The target is a protein from Actinomycetes annotated as acetyl-CoA carboxylase, biotin carboxylase subunit/minimal PKS acyl carrier protein, and the sequence used may be just one domain of it.

Target sequence: MRFTIDDLMQLLVSKVGLPSDMRTQDPGKTFGDLGLDSLAFLQLQSELQEAYGFELPDDRPLAFSVGDMTAAINERLSRDEEPAA

Starting nanobody, numbered sequentially along the chain: QVQLQESGGGLVMTGGSLRLSCAVSGRGFRNYALAWFRQAPGKEREFVSGMTPSGRRTYSADSVKDRFTISRDKTKNTVYLQMNSLKPEDTAVYYCAAALILEVLEDYPGSPNIYWGQGTQVTVSS

Structure prediction before any mutation:
């Protein structure tokens, strides 16, 4: 089970306002390189909170690469793979 | 990976009710969005109802939204489809499906990143 850059792109297009032609597979592209602003990052946080109950680090949101975002999401998802606690 | 097993299908009269269950097992199953699809003979598989992994947000197709309710029991790792006011048009094989985000199930049902159950038959007779 692995959250992919494609999953992130689908979420950004469907819920956050990323234009379809700005989708990327380049893990080095940043949130800001996609043309998204701080308000869009708050929307992403809201969608992740609604879906999974967690949020990403937000100290420099526009510099967050899509590769690092997917890695951070995967790290949080792996915490929830543990049985009952 | 994730395994899905539907149950609760059967024959029911028009106007009746039926509750489908989907048992979800496998690693990380709590992180999956879950949905019900259906496929009638000679027709394409269609989205019926789905929910986010947390269960906080649900969606249903317009044709069923006043009659069908998706719900989840997190303690049993089971998702349900409560079907009320059944019509002959609801006759289909019903499939449970899982993906990491609900938007894949809703917008891109052909994705290889979707796990499918085997299906359960629902038949609504006059």
């Amino acid at each position: 089970m692995r959250f992919t850059i494609d999953d992130l792109m689908q979420l950004l297009v469907s819920k956050v306002g990323l234009p379809s032609d700005m989708r990327t597979q380049d893990p080095g592209k940043t949130f800001g390189d996609l043309g998204l602003d701080s308000l869009a990052f708050l929307q992403l946080q809201s969608e992740l909170q609604e879906a999974y109950g967690f949020e990403l680090p937000d100290d420099r949101p526009l510099a967050f690469s899509v590769g690092d975002m997917t890695a951070a999401i995967n790290e949080r998802l792996s915490r929830d793979e543990e049985p009952a606690a | 990976q994730v395994q899905l097993q539907e149950s609760g299908g059967g024959l029911v009269m028009t106007g009746g009710s039926l509750r489908l269950s989907c048992a979800v097992s496998g690693r990380g199953f709590r992180n999956y969005a879950l949905a019900w699809f259906r496929q009638a003979p000679g027709k394409e598989r269609e989205f019926v109802s789905g929910m986010t992994p947390s269960g906080r947000r649900t969606y249903s197709a317009d044709s069923v939204k006043d009659r069908f309710t998706i719900s989840r029991d997190k303690t049993k790792n089971t998702v349900y489809l409560q079907m009320n006011s059944l019509k002959p048009e609801d006759t289909a094989v019903y499939y449970c499906a899982a993906a990491l985000i609900l938007e894949v199930l809703e917008d891109y049902p052909g994705s290889p990143n979707i796990y499918w159950g085997q299906g359960t038959q629902v038949t609504v007779s006059s």

All structures and binding outcomes here are computed predictions, and none has been measured in an assay.

The first step, T52S in the binder's CDR2, is predicted to be advantageous. Threonine only grazes target E50 and A51, whereas serine forms a hydrogen bond to E50. Dropping the methyl group may leave the hydroxyl freer to turn toward its partner. Elsewhere, binder Y32 gains a hydrogen bond to target R2 and binder R56 one to the backbone of target E50, while binder N31 loses its bond to the backbone of target L77. The variant becomes the parent sequence, the best design so far and the one on which further swaps are made.

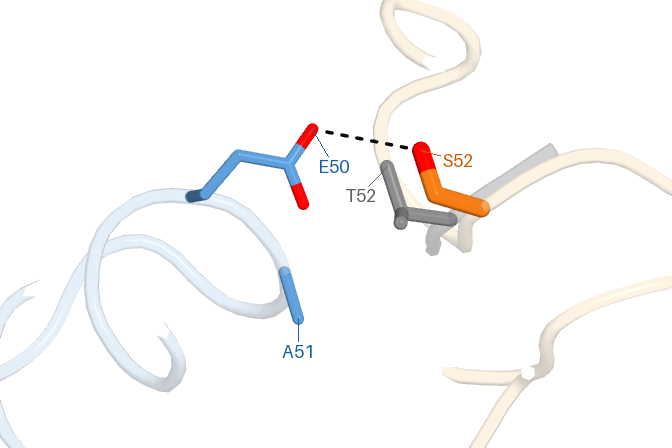
T52S beside target E50 and A51, with the old side chain in gray, the new one in orange and target residues in blue. In every panel, a dashed line is a polar contact in that particular model; some don't hold up in repeat predictions, and the text doesn't count them.

Making L100V and V104P together in CDR3 gives a design that scores far below the parent sequence. In the parent, binder L100 lies against target R2, F3 and L77 and makes a backbone hydrogen bond to target Y52, while binder V104 rests on target Q10. The variant cannot be placed on the target with confidence. Valine may be too short for the site, or proline may distort the loop, but the pair does not separate these possibilities. Neither swap is kept.

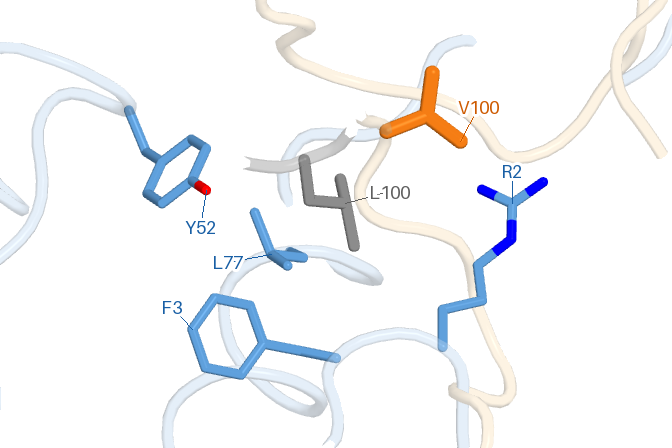
L100V overlaid on the parent's pose, with target R2, F3, Y52 and L77.

L100M scores above the parent sequence. Methionine keeps leucine's contacts with target R2 and F3 and the backbone bond to target Y52, and it trades target L77 for M1. A longer, unbranched side chain plausibly adapts better to this largely hydrophobic patch at the target's N-terminus. Binder N31 regains its bond to target L77, although the hydrogen bonds from binder Y32 and S52 disappear. M100 is carried forward.

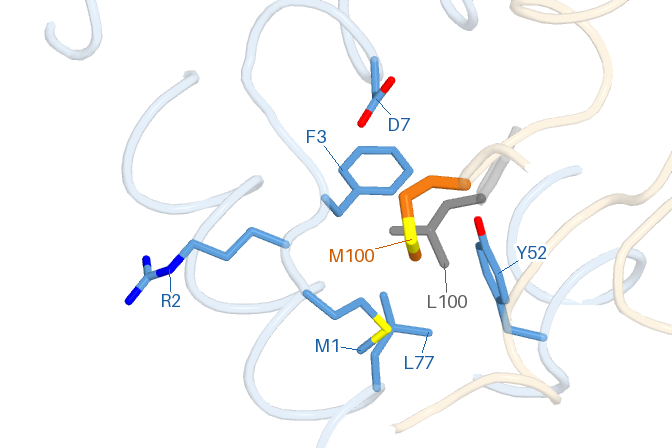
L100M among target M1, R2, F3, D7, Y52 and L77.

The CDR3 swap E103Y is predicted to be severely damaging. The binder's glutamate lies against target S14 and K15 and forms a salt bridge with K15, though it also sits near the like charge of target E47. Tyrosine still touches S14 and K15 but cannot supply the salt bridge, and binder I101 loses contact with target Q10. The attraction to the lysine appears to be worth more than any relief from repulsion, and E103 stays.

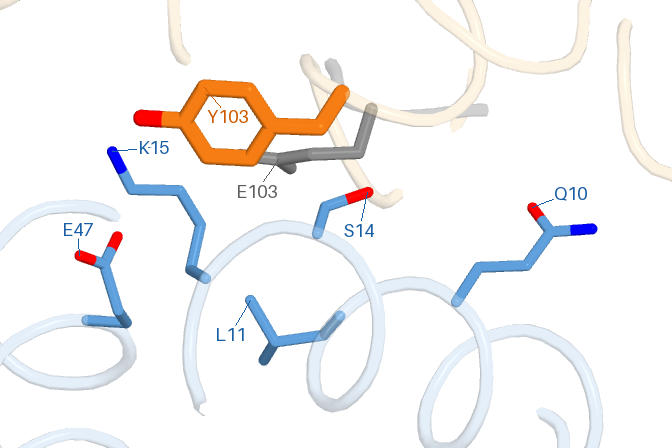
E103Y with target Q10, L11, S14, K15 and E47.

With R30S in CDR1 and M100F in CDR3, the design falls far below the parent sequence. Binder R30 has no consistent target contact at this point, whereas binder M100 nestles against target M1, R2 and F3. No reliable complex is predicted for the variant. A rigid ring in place of a flexible interface residue is the more obvious suspect, but a contribution from R30S cannot be excluded. Both swaps are discarded.

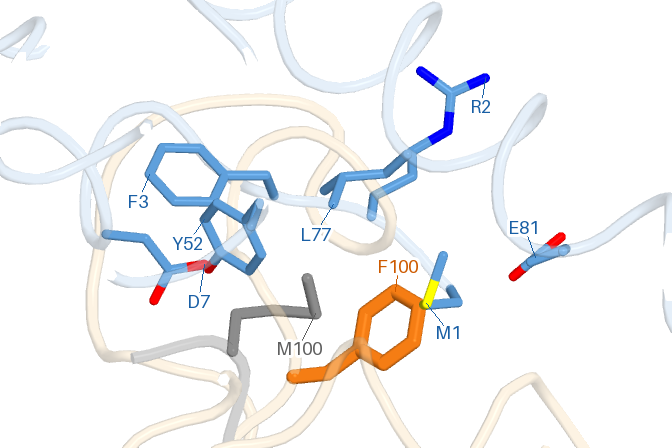
M100F overlaid on the parent's pose, with target residues including M1, F3, Y52 and L77.

Combining F29S in CDR1 with S54L in CDR2 is predicted to be advantageous. Binder position 29 makes no lasting contact with either side chain. At binder position 54, leucine gives up serine's hydrogen bond to the backbone of target E50, keeps the main-chain bond and packing with target A51, and adds packing on target Y52. Binder S52 and R57 now hydrogen-bond to target E50, and binder M100 also packs on target Y52, while binder N31 again loses its bond to target L77. Better nonpolar cover of the tyrosine is a reasonable explanation, although neither swap is tested alone. Both enter the parent sequence.

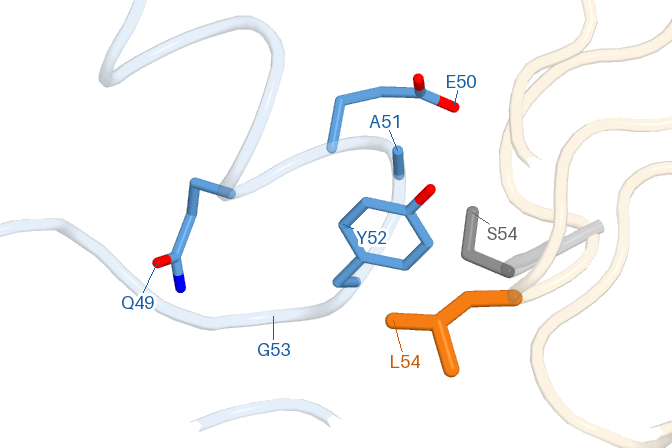
S54L next to target Q49, E50, A51, Y52 and G53.

E103Y, made on this updated background, scores far below the parent sequence. Tyrosine matches the glutamate's packing on target L11, S14 and K15 and even forms a hydrogen bond to target E47. However, the salt bridge with K15 is gone, as are the contact of binder I101 with target Q10 and the bond from binder D107 to target S14. The same result on two backgrounds suggests that a neutral hydrogen bond cannot stand in for the charge pair. The glutamate is retained.

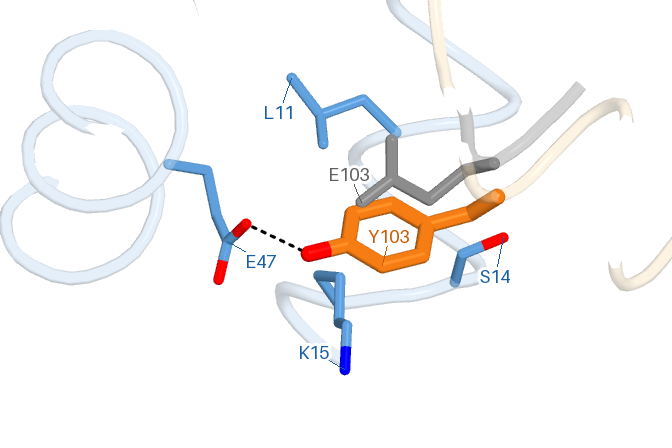
E103Y facing target L11, S14, K15 and E47.

The pairing of G28Y in CDR1 with R56T in CDR2 is predicted to be strongly damaging. Glycine only brushes target E81, and tyrosine adds packing on target R2 and E81. At binder position 56, arginine lies along target E50 and bonds to the backbone of target Q49, whereas threonine offers only a bond to the backbone of E50. Binder S52 and R57 also lose their bonds to that glutamate. A loosened CDR2 may outweigh the new CDR1 packing, but the tyrosine could itself be at fault. The parent sequence is unchanged.

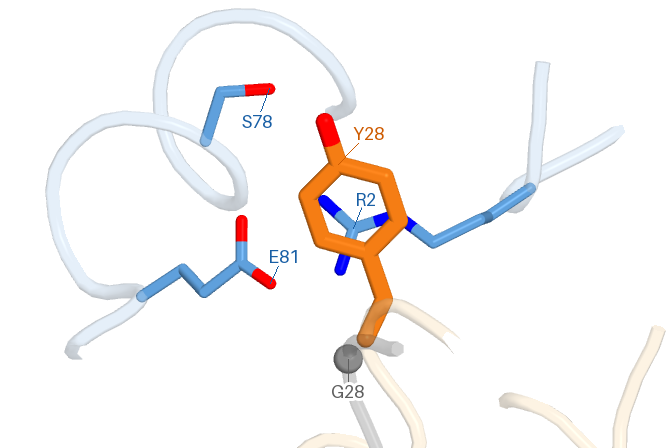
G28Y near target R2, S78 and E81.

A variant carrying R56N in CDR2 and I101M in CDR3 scores far below the parent sequence. It alters both the binder arginine that reaches target Q49 and E50 and the binder isoleucine that sits on target D7, Q10 and L11. The prediction finds no dependable binding mode, so there are no new contacts to compare. Both unsuccessful pairs that shorten R56 hint that its reach matters, without proving it. Neither swap is adopted.

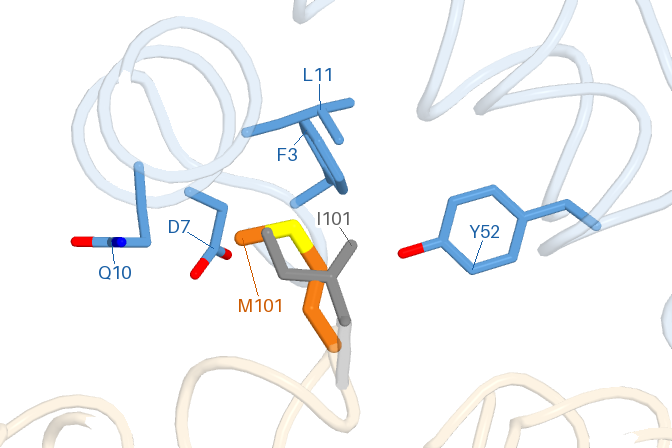
I101M with target F3, D7, Q10, L11 and Y52.

On its own, I101L is predicted to be advantageous. Leucine keeps isoleucine's contacts with target D7 and L11, leaves Q10, and engages the aromatic target residues F3 and Y52. The two side chains are isomers, so the gain probably comes from shape: branching farther from the backbone seems to carry the nonpolar tip toward the rings. L101 joins the parent sequence.

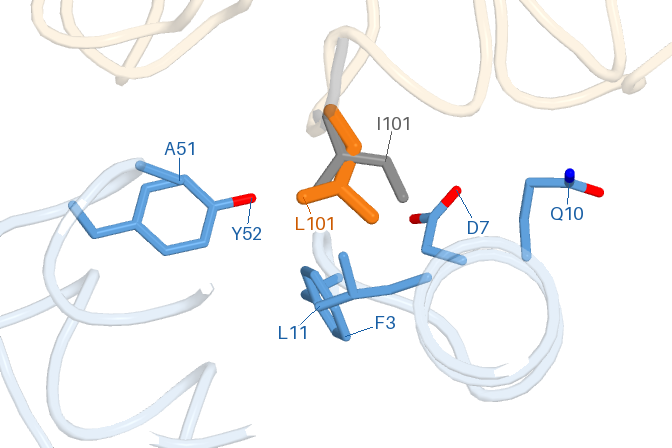
I101L among target F3, D7, Q10, L11, A51 and Y52.

The CDR1 swap G28R lifts the design above the parent sequence. Glycine here makes just a backbone hydrogen bond to target R2. Arginine extends across target N74, L77 and E81, hydrogen-bonds to both the side chain and backbone of N74, and forms a salt bridge with E81. Binder N31 also gains packing on target Y52 and a bond to target D80, and binder V2 meets target M1. A long, positive side chain suits the acidic region near the target's C-terminus, apparently enough to offset the like charge of target R2 nearby. R28 is carried forward.

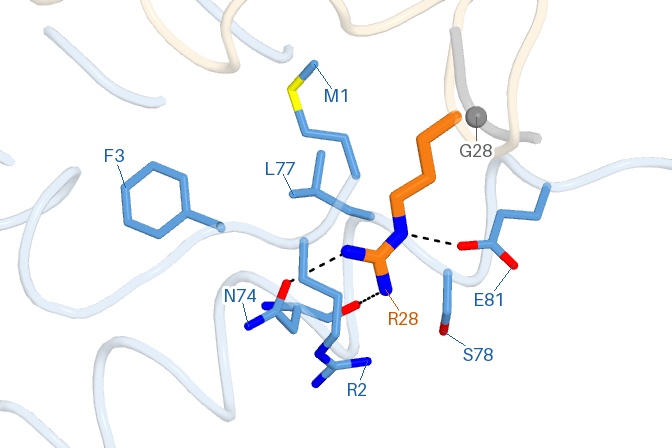
G28R with target residues including R2, N74, L77 and E81.

M100I is predicted to be damaging. Isoleucine preserves packing on target M1, F3 and L77 and the backbone bond to target Y52, but exchanges packing on that tyrosine for contact with the charged target D7. Binder V2 loses target M1, binder R27 loses its salt bridge with target E81, and binder R28 loses its bond to the backbone of target N74. A shorter, branched residue may seat the binder differently, with effects that spread to CDR1. Methionine remains in place.

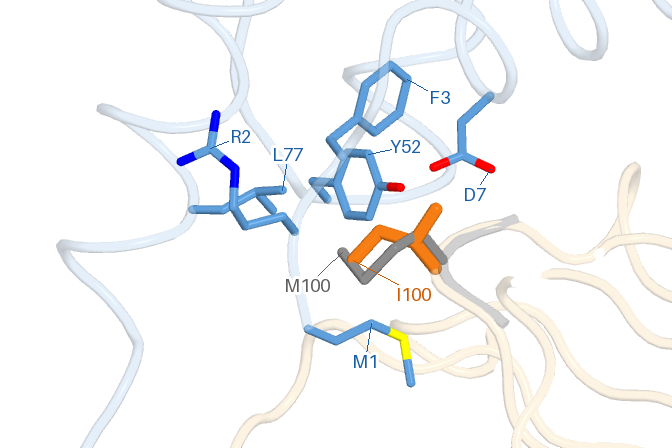
M100I surrounded by target M1, R2, F3, D7, Y52 and L77.

With the CDR2 swap R57Y, the design scores far below the parent sequence. The binder's arginine looks dispensable, since its only notable feature in the parent is proximity to the like-charged target K15. Yet tyrosine makes only glancing contact with target E50, and both the bond from binder S52 to E50 and the salt bridge from binder R27 to target E81 are lost. The local contacts do not explain so large a drop. Arginine may provide a broader attraction to the nearby acids, as it forms a salt bridge with target E47 in the starting design. R57 is kept.

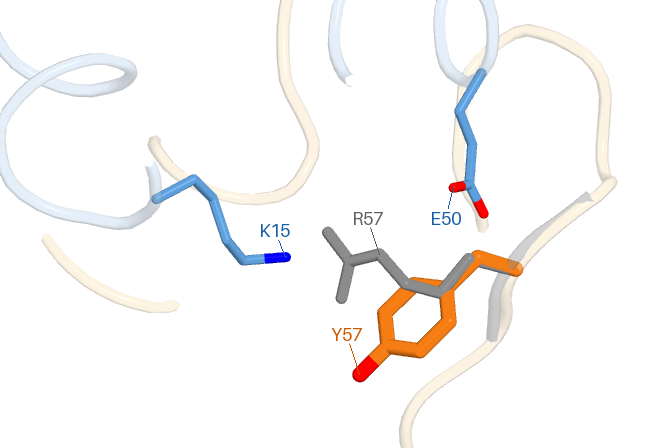
R57Y near target K15 and E50.

Together, R30N in CDR1 and R57I in CDR2 are predicted to be heavily damaging. Binder R30 by now rests on target D80, a contact that asparagine does not sustain. Isoleucine at binder position 57 packs on target E50, but the interactions of binder V2, R27 and R28 are weakened much as they are with M100I. Each swap removes a positive charge from beside an acidic part of the target, so either could contribute. The parent sequence stands.

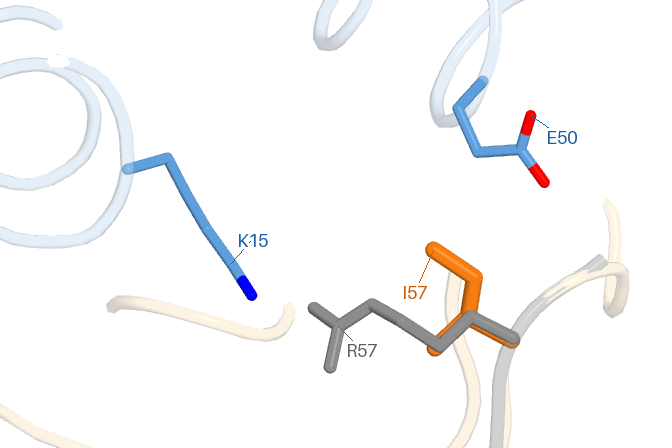
R57I with target K15 and E50.

R27Q in CDR1 is predicted to be tolerated, scoring about level with the parent sequence. Arginine packs against target E81 and forms a salt bridge with it, whereas glutamine merely skims target M1. Binder R28 also loses its bonds to target N74 and its packing on target L77, while binder M100 picks up target R2. These losses cost surprisingly little, perhaps because R28 can still pair with E81. With no gain, the swap is not taken up.

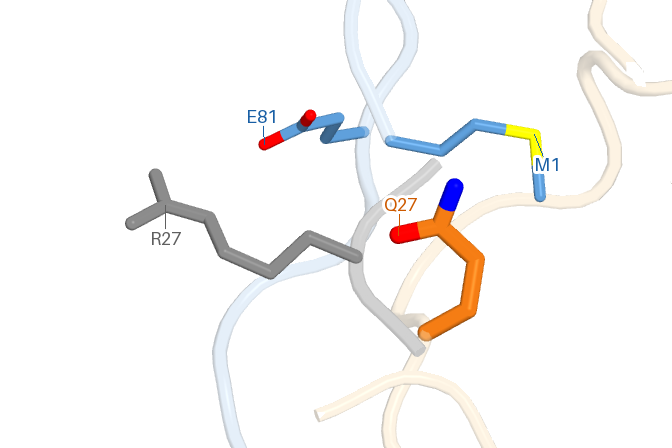
R27Q beside target M1 and E81.

The CDR3 swap N113L drops the design far below the parent sequence. The binder's asparagine hydrogen-bonds to target T4, which the leucine side chain cannot do, and the variant has no confidently predicted placement. A nonpolar group is probably ill suited to this polar spot, close to target D6 and D7, and asparagine may also help shape the loop. N113 is retained.

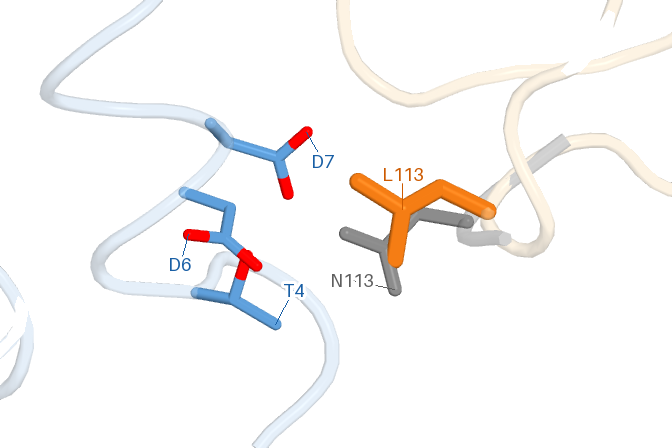
N113L near target T4, D6 and D7.

Introducing M100P and L101N side by side in CDR3 is predicted to be severely damaging. In the parent, these binder positions jointly cover target M1, F3, D7, L11, Y52 and L77. The variant yields no trustworthy model of the complex. Proline shortens the side chain and constrains the backbone, while asparagine brings a polar amide to a mostly hydrophobic site, and either could undermine the fit. Both are set aside.

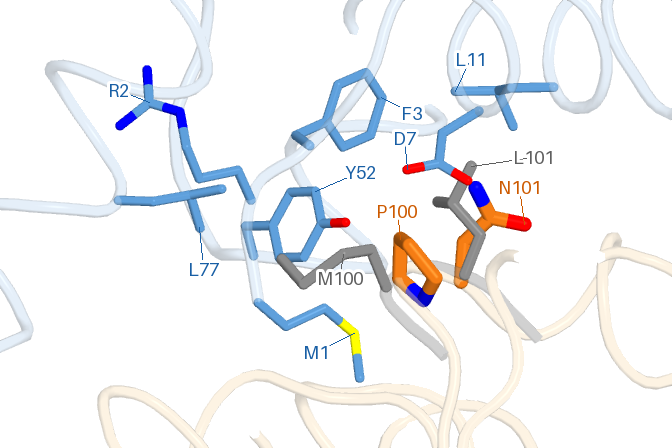
M100P and L101N overlaid on the parent's pose, with target residues including F3, L11, Y52 and L77.

R57D in CDR2, combined with M100L in CDR3, scores far below the parent sequence. Aspartate replaces a like-charge approach to target K15 with one to target E50, and binder S52 loses its bond to that glutamate. Leucine keeps target M1 and F3 and the backbone bond to target Y52, and it gains target R2, but it no longer packs on Y52 or L77. Since leucine and the removal of R57 each fare worse in earlier single-swap comparisons, both may contribute. Neither is kept.

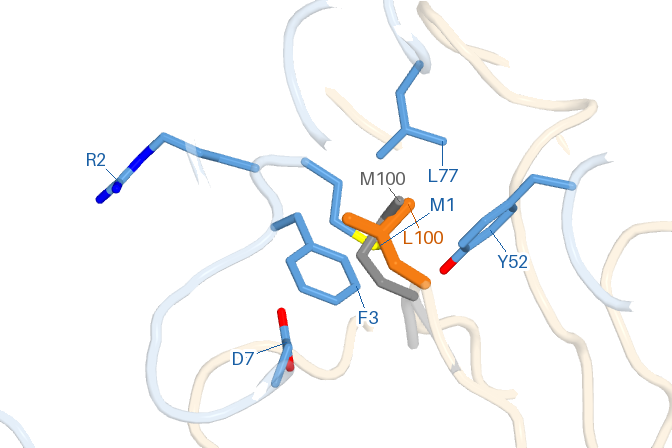
M100L with target M1, R2, F3, D7, Y52 and L77.

The best design overall carries G28R, F29S, T52S, S54L, M100 in place of L100, and I101L. It scores far above the starting nanobody, and its interface is predicted with confidence.

Final sequence: QVQLQESGGGLVMTGGSLRLSCAVSGRRSRNYALAWFRQAPGKEREFVSGMSPLGRRTYSADSVKDRFTISRDKTKNTVYLQMNSLKPEDTAVYYCAAAMLLEVLEDYPGSPNIYWGQGTQVTVSS

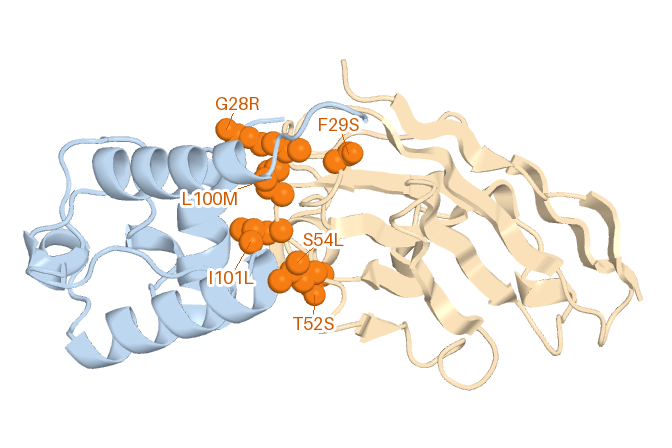
The whole final complex, with the target in pale blue, the binder in pale orange and the side chains that differ from the start as orange spheres.

The predictions favor a binder that covers the hydrophobic patch formed by target M1, F3, L11, Y52 and L77 with well-fitted aliphatic side chains. Methionine is preferred to leucine or isoleucine at binder position 100, and leucine to isoleucine at 101. Leucine at 54 extends the cover over target A51 and Y52, although its support comes only from a paired swap.

Around this core, the predictions favor specific polar partners: arginine at binder position 28 for target N74 and E81, serine at 52 for target E50, glutamate at 103 for target K15, and asparagine at 113 for target T4. Arginine at binder position 57 is worth keeping even though its contacts do not show why, and the same holds more tentatively for the arginines at 30 and 56, whereas position 27 accepts glutamine. The swaps to avoid are tyrosine at binder positions 57 or 103 and leucine at 113, along with isoleucine at 100. Valine, phenylalanine or proline at 100 and methionine or asparagine at 101 are also suspect, though each appears only in a pair that scores poorly.